Interviewer: The target is a DAGKc domain-containing protein from Alphaproteobacteria: MIAPSVLDEILVFVNAQGGSADVVPKLREQWASIHFTHCFEDELCLEKPVREGDTANVYVVDGSEHCMKITSDPDFATGVLIAELSE

The starting nanobody, numbered sequentially: QVQLQESGGGLVQAGGSLRLSCAASGSSLSRGSRGWYRQAPGKEREFVAGIGRRGITRYADSVKGRFTISRDNAKNTVYLQMNSLKPEDTAVYYCAVNPFLFDSSGNLIRLEKPYWGQGTQVTVSS

Predicted structure:
């Protein structure tokens, strides 16, 4: 699970650093227990972000099974997907 | 509302080829990924091939080298070229919208609610 206050902190960090793939290593340094990954927002179609930012949206993922799955419920989240906005 | 129409199925001899097409109505769906899945009688639906918006592809091991997925984003259409067909390829083939995404490293992340087509039958005779 990922607390809402942690998602808020992640959003602030991403807004400050930018939403490119380069943000992922920086996020891992700050929150070592959270799995971070990146995609472009247009890889997503129908999913709703848990946070919306200036240059990226934040989604949560469940990696508790063998493969990663996007989830709408932070209580099952083990990771965070940073989806870069490209216009 | 997403509507998917598969076409191109049919009966073919082993070693032959077929090309499946899946057109999606609702032009707002040019985003996201597309996939092909298949289901043989008495078996679970299985992944065949997937393509991300930026052209990253993934194939089931059983079809690598024989099947090619492609997409035309302007027409909101995804294709599956099936070559060197075998009797074990016999199944109903379903196209899917938004079954997963590829992250920037090429890893596949499953999504919760793909849209499915009605399916098209492919029968490969020996």
């Amino acid at each position: 699970m990922i607390a809402p206050s942690v998602l808020d902190e992640i959003l602030v960090f991403v807004n400050a650093q930018g939403g490119s793939a380069d943000v992922v290593p920086k996020l891992r340094e700050q929150w070592a227990s959270i799995h971070f990954t990146h995609c472009f927002e247009d890889e997503l179609c129908l999913e709703k972000p848990v946070r919306e930012g200036d240059t990226a949206n934040v989604y949560v993922v469940d990696g508790s099974e063998h493969c990663m799955k996007i989830t709408s419920d932070p209580d099952f989240a083990t990771g965070v997907l940073i989806a870069e906005l490209s216009e | 509302q997403v509507q998917l129409q598969e076409s191109g199925g049919g009966l073919v001899q082993a070693g032959g080829s077929l090309r499946l097409s899946c057109a999606a109505s609702g032009s707002s769906l040019s985003r996201g990924s597309r996939g092909w899945y298949r289901q043989a009688p008495g078996k679970e639906r299985e992944f065949v091939a997937g393509i991300g918006r930026r052209g990253i592809t993934r194939y089931a091991d059983s079809v690598k080298g024989r099947f090619t997925i492609s997409r035309d984003n302007a027409k909101n259409t995804v294709y599956l070229q099936m070559n060197s067909l075998k009797p074990e390829d016999t199944a109903v083939y379903y196209c899917a919208v938004n079954p997963f995404l590829f992250d920037s490293s090429g890893n596949l992340i499953r999504l919760e609610k793909p849209y499915w087509g009605q399916g098209t039958q492919v029968t490969v005779s020996s």

Designer: All structures and binding changes here are computed, not measured.

Interviewer: The binder's S33, in CDR1, grazes target E43. Should I worry about S33L?

Designer: Yes, predicted binding falls sharply, with no reliable pose. Leucine may be too bulky here.

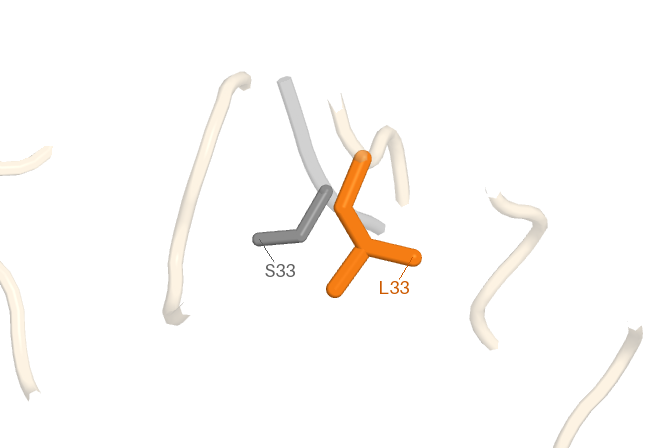
S33L, with no target residue close enough to draw; close-ups show old side chains gray, new ones orange and target residues blue. Only one of the repeated predictions is pictured each time, with dashes for its possible hydrogen bonds; the text goes by what most predictions agree on, which may be fewer bonds.

Interviewer: In CDR3, R110 salt-bridges target E65, packs against C67 and K69, and pairs backbones with M68 and I70. K113 brushes target L46. With R110E and K113E, would binding stay the same?

Designer: Yes, about the same in the model. E110 loses E65 and C67 but keeps K69 and the backbone hydrogen bonds, which may matter more than charge. E113 still brushes L46.

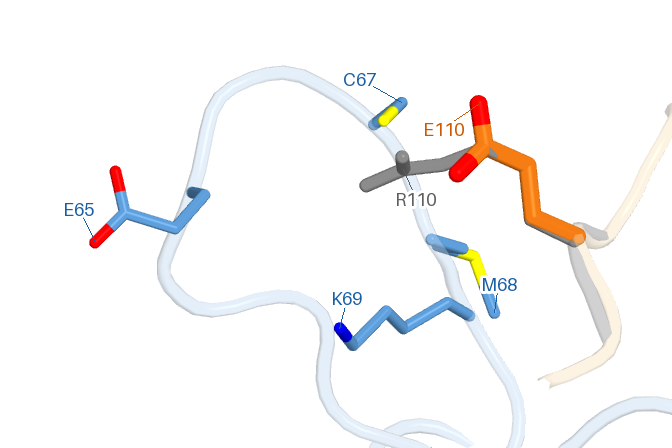
R110E beside target E65, C67, M68 and K69.

Interviewer: CDR3's N98 hydrogen-bonds to target E47 and packs against C45, while E112 skims I70, T71 and S72. Are N98S and E112M tolerated?

Designer: Yes, predicted affinity holds. S98 loses the hydrogen bond, while M112 packs against I70 and T71, possibly compensating.

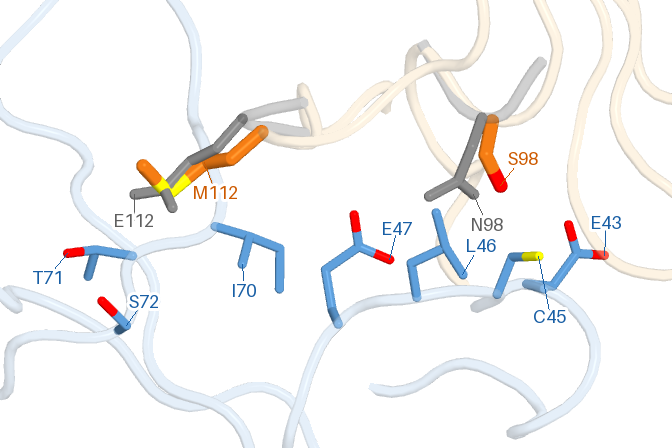
N98S and E112M near target C45, E47, I70 and T71.

Interviewer: The binder's L111 rests against target E47 and I70. Does L111F, with N98G, improve affinity?

Designer: No, predicted affinity plunges and the pose becomes uncertain. The ring could crowd the site, or glycine could loosen the loop.

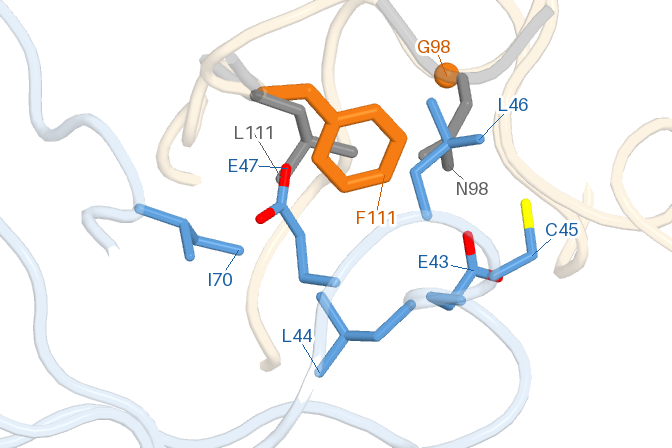
L111F and N98G near target C45, E47 and I70.

Interviewer: G52, in CDR2, just reaches target E43. Could G52V with L111R wreck binding?

Designer: Binding is predicted to worsen, without a dependable pose. Valine may not fit, or arginine may suit the packing against target I70 poorly.

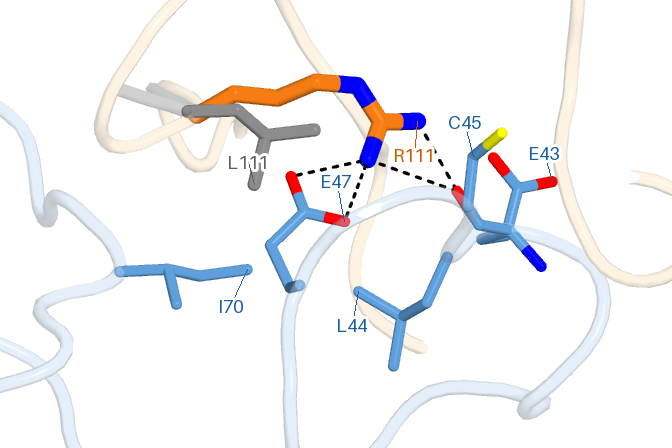
L111R near target L44, E47 and I70.

Interviewer: If L111M were the only change, would binding remain the same?

Designer: No, it is predicted to increase, making this the running best. M111 still meets target E47 and I70, and the binder's E112 gains packing against target K69. Flexible, unbranched methionine probably fits more easily.

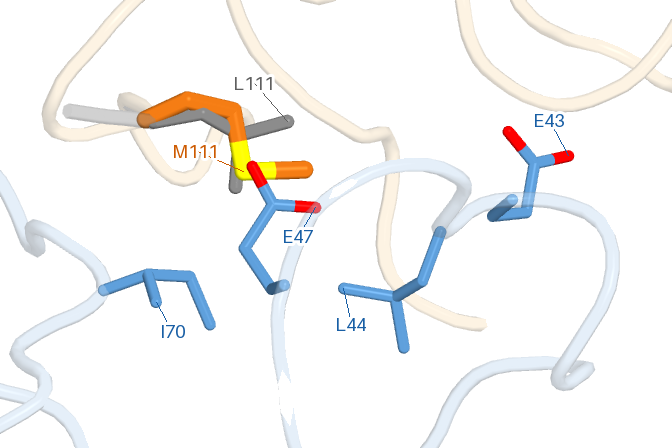
L111M beside target L44, E47 and I70.

Interviewer: CDR3's I109 lies against target M68, K69 and I70. Is I109L tolerated alongside S33P?

Designer: No, much predicted affinity is lost, and no pose is trustworthy. Proline may distort CDR1, or leucine's different branching may spoil the packing.

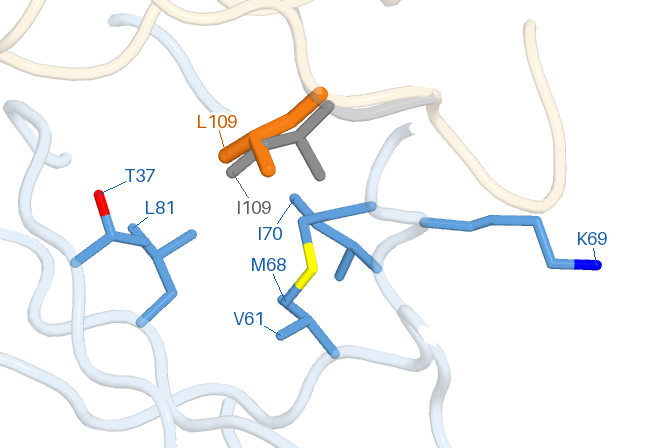
I109L among target M68, K69, I70 and L81.

Interviewer: F102, in CDR3, has only glancing contact with target C39 and E43. Does F102V improve affinity?

Designer: No, predicted affinity drops. Valine keeps those light contacts, but the binder's L101 loses target I70. Perhaps the ring supports its neighbor in this design.

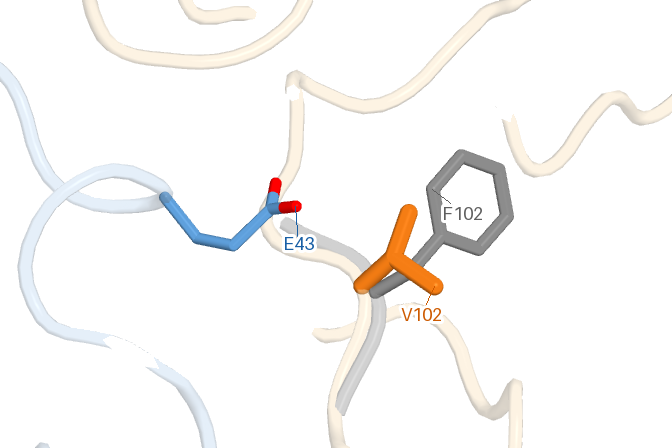
F102V near target E43.

Interviewer: CDR1's R31 salt-bridges target E41, packs against E41 and C45, and hydrogen-bonds to the E41 and L44 backbones. Is R31N with S33V a concern?

Designer: Yes, predicted binding is far weaker, with no convincing pose. Asparagine cannot form that salt bridge, but every variant replacing S33 has fared badly, so either substitution could be responsible.

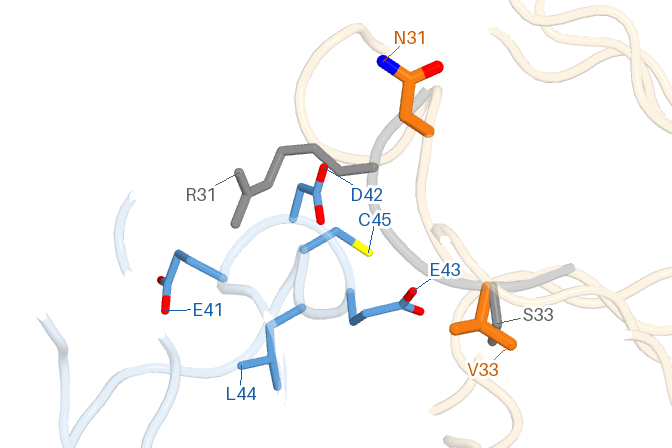
R31N and S33V laid onto the earlier design's pose, near target E41, E43, L44 and C45.

Interviewer: The binder's G32 pairs backbones with target D42, and R110 still meets C67 through I70. Would G32M with R110N leave binding unchanged?

Designer: No, predicted binding rises, and both carry forward. M32 trades that backbone bond for packing against target C45 and L46, while N110 keeps its backbone bonds and K69. The binder's R31 loses its polar contacts, but R53 gains a hydrogen bond to target D42, and R54 a salt bridge to E43. The added hydrophobic packing may help, though neither substitution is isolated.

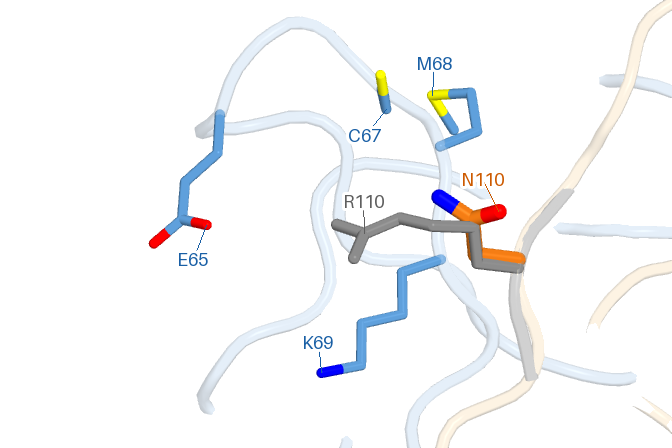
R110N beside target C67, M68 and K69.

Interviewer: CDR3's Y115 leans on target L46, and F102 still grazes C39 and E43. Are F102V and Y115F tolerated?

Designer: Yes, with predicted affinity about level, so the running best stays. F115 retains L46, suggesting the hydroxyl is dispensable. V102 still makes only light contact, but this time the binder's L101 gains target I70.

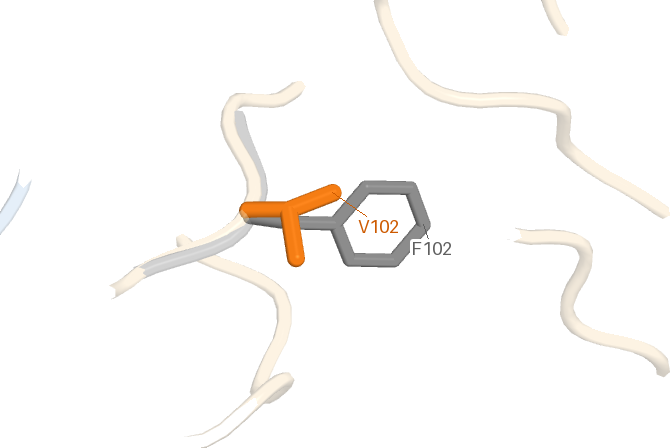
F102V, with no target residue close enough to draw.

Interviewer: The binder's N110 holds target M68 through I70, and M111 packs against E47. Does reverting with N110R and M111L improve affinity?

Designer: No, predicted affinity drops, although R110 regains target E65 and C67, and L111 reaches I70. The binder's E112 loses target K69, mirroring its earlier gain with methionine, so M111L is a plausible cause.

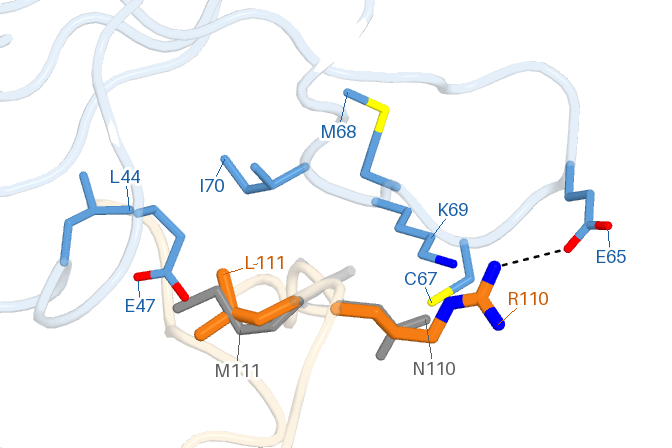
N110R and M111L near target E47, E65, C67, K69 and I70.

Interviewer: CDR3's L101 nestles against target C39, E43 and L44. Should I worry about L101I with N110R?

Designer: Yes, predicted binding worsens greatly. I101 keeps the same partners and R110 adds target C67, so the contacts don't explain it.

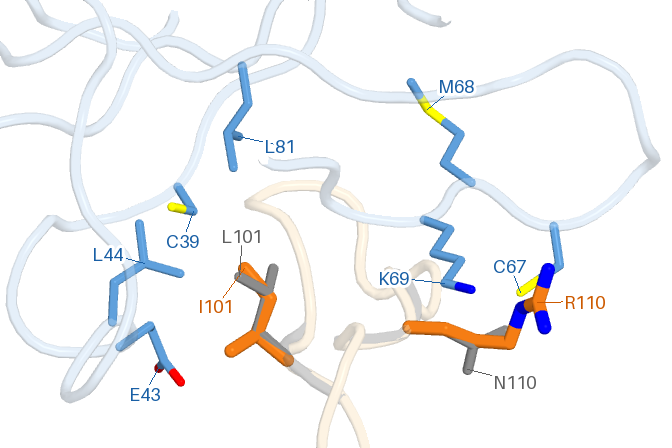
L101I and N110R near target C39, E43, L44, C67 and K69.

Interviewer: CDR3's S104 hydrogen-bonds to target H38 through both backbone and side chain. E112 packs against K69 and T71 and hydrogen-bonds to S72. Would binding hold with S104L and E112L?

Designer: No, it is predicted to fall steeply, leaving the pose unresolved. Leucine side chains cannot hydrogen-bond. Methionine at 112 was tolerated in an earlier pair, which casts more suspicion on S104L.

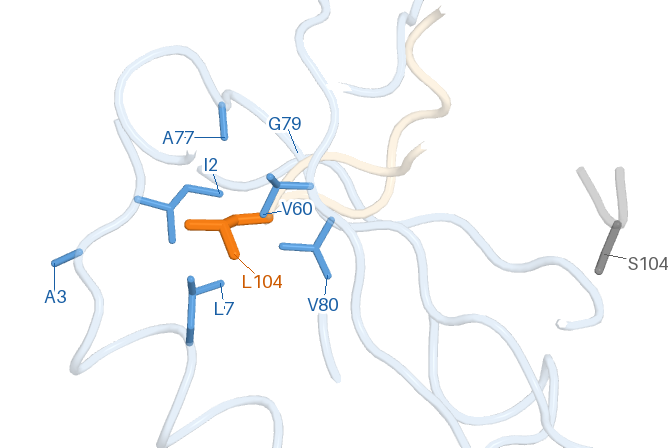
S104L laid onto the earlier design's pose, with target I2, A3, L7 and V60 among the residues drawn.

Interviewer: The binder's N98 still hydrogen-bonds to target E47. Is N98L tolerated?

Designer: No, the predicted loss is large, with no credible pose. Serine also gave up that bond in a tolerated pair, so the trouble may be hydrophobic bulk beside an acid.

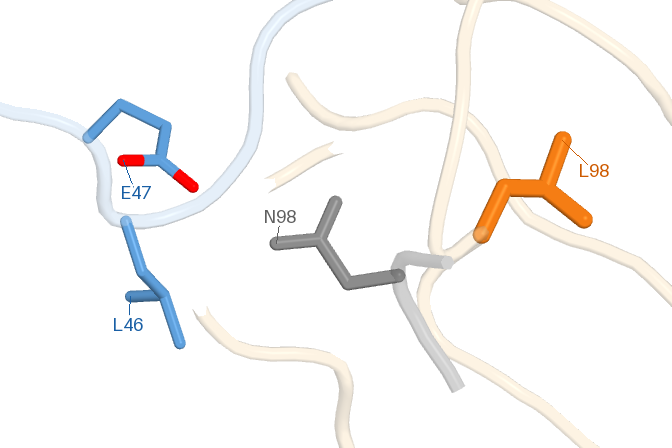
N98L beside target L46 and E47.

Interviewer: The binder's G52 now has no stable target contact, and F102 skims target C39 and E43. Does G52S with F102V improve affinity?

Designer: Yes, predicted affinity improves, and both are kept. S52 and the V102 backbone each hydrogen-bond to target E43. The binder's R53 shifts toward target L44 and C45, losing its D42 salt bridge, and R54 loses its bridge to E43. Serine's small, polar side chain plausibly suits this acid, although G52S never appears alone.

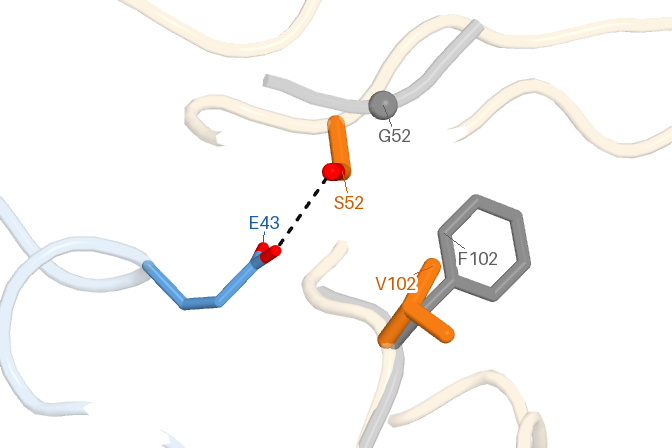
G52S and F102V beside target E43.

Interviewer: Which design is best overall?

Designer: That variant, carrying G32M, G52S, F102V, R110N and L111M. It has a confidently modelled interface and far better predicted binding than the start.

Its sequence: QVQLQESGGGLVQAGGSLRLSCAASGSSLSRMSRGWYRQAPGKEREFVAGISRRGITRYADSVKGRFTISRDNAKNTVYLQMNSLKPEDTAVYYCAVNPFLVDSSGNLINMEKPYWGQGTQVTVSS

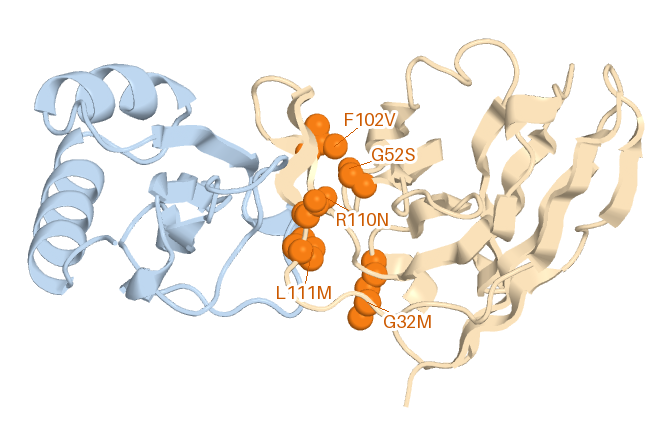
The final complex, with target pale blue, binder pale orange and side chains differing from the start as orange spheres.

Interviewer: What does this target want from a binder?

Designer: The predictions favor hydrogen bonds around its acidic residues: binder S52 and the V102 backbone at target E43, R53 and R54 at D42, where R54 adds a salt bridge, and polar N98 at E47. Binder D103 and S104 bond to target T37 and H38, and E112 to S72. Position 110 pairs backbones with target M68 and I70 and seems not to need a positive charge.

They also favor well-fitted hydrophobic side chains: binder M32 against target C45 and L46, L101 against C39 and L44, I109 against M68 and L81, and flexible M111 against L44 and E47.

They argue against leucine at binder positions 33 and 98. Less certainly, because these came in pairs, avoid proline or valine at 33, valine at 52, glycine at 98, isoleucine at 101, leucine at 104 or 109, and phenylalanine or arginine at 111.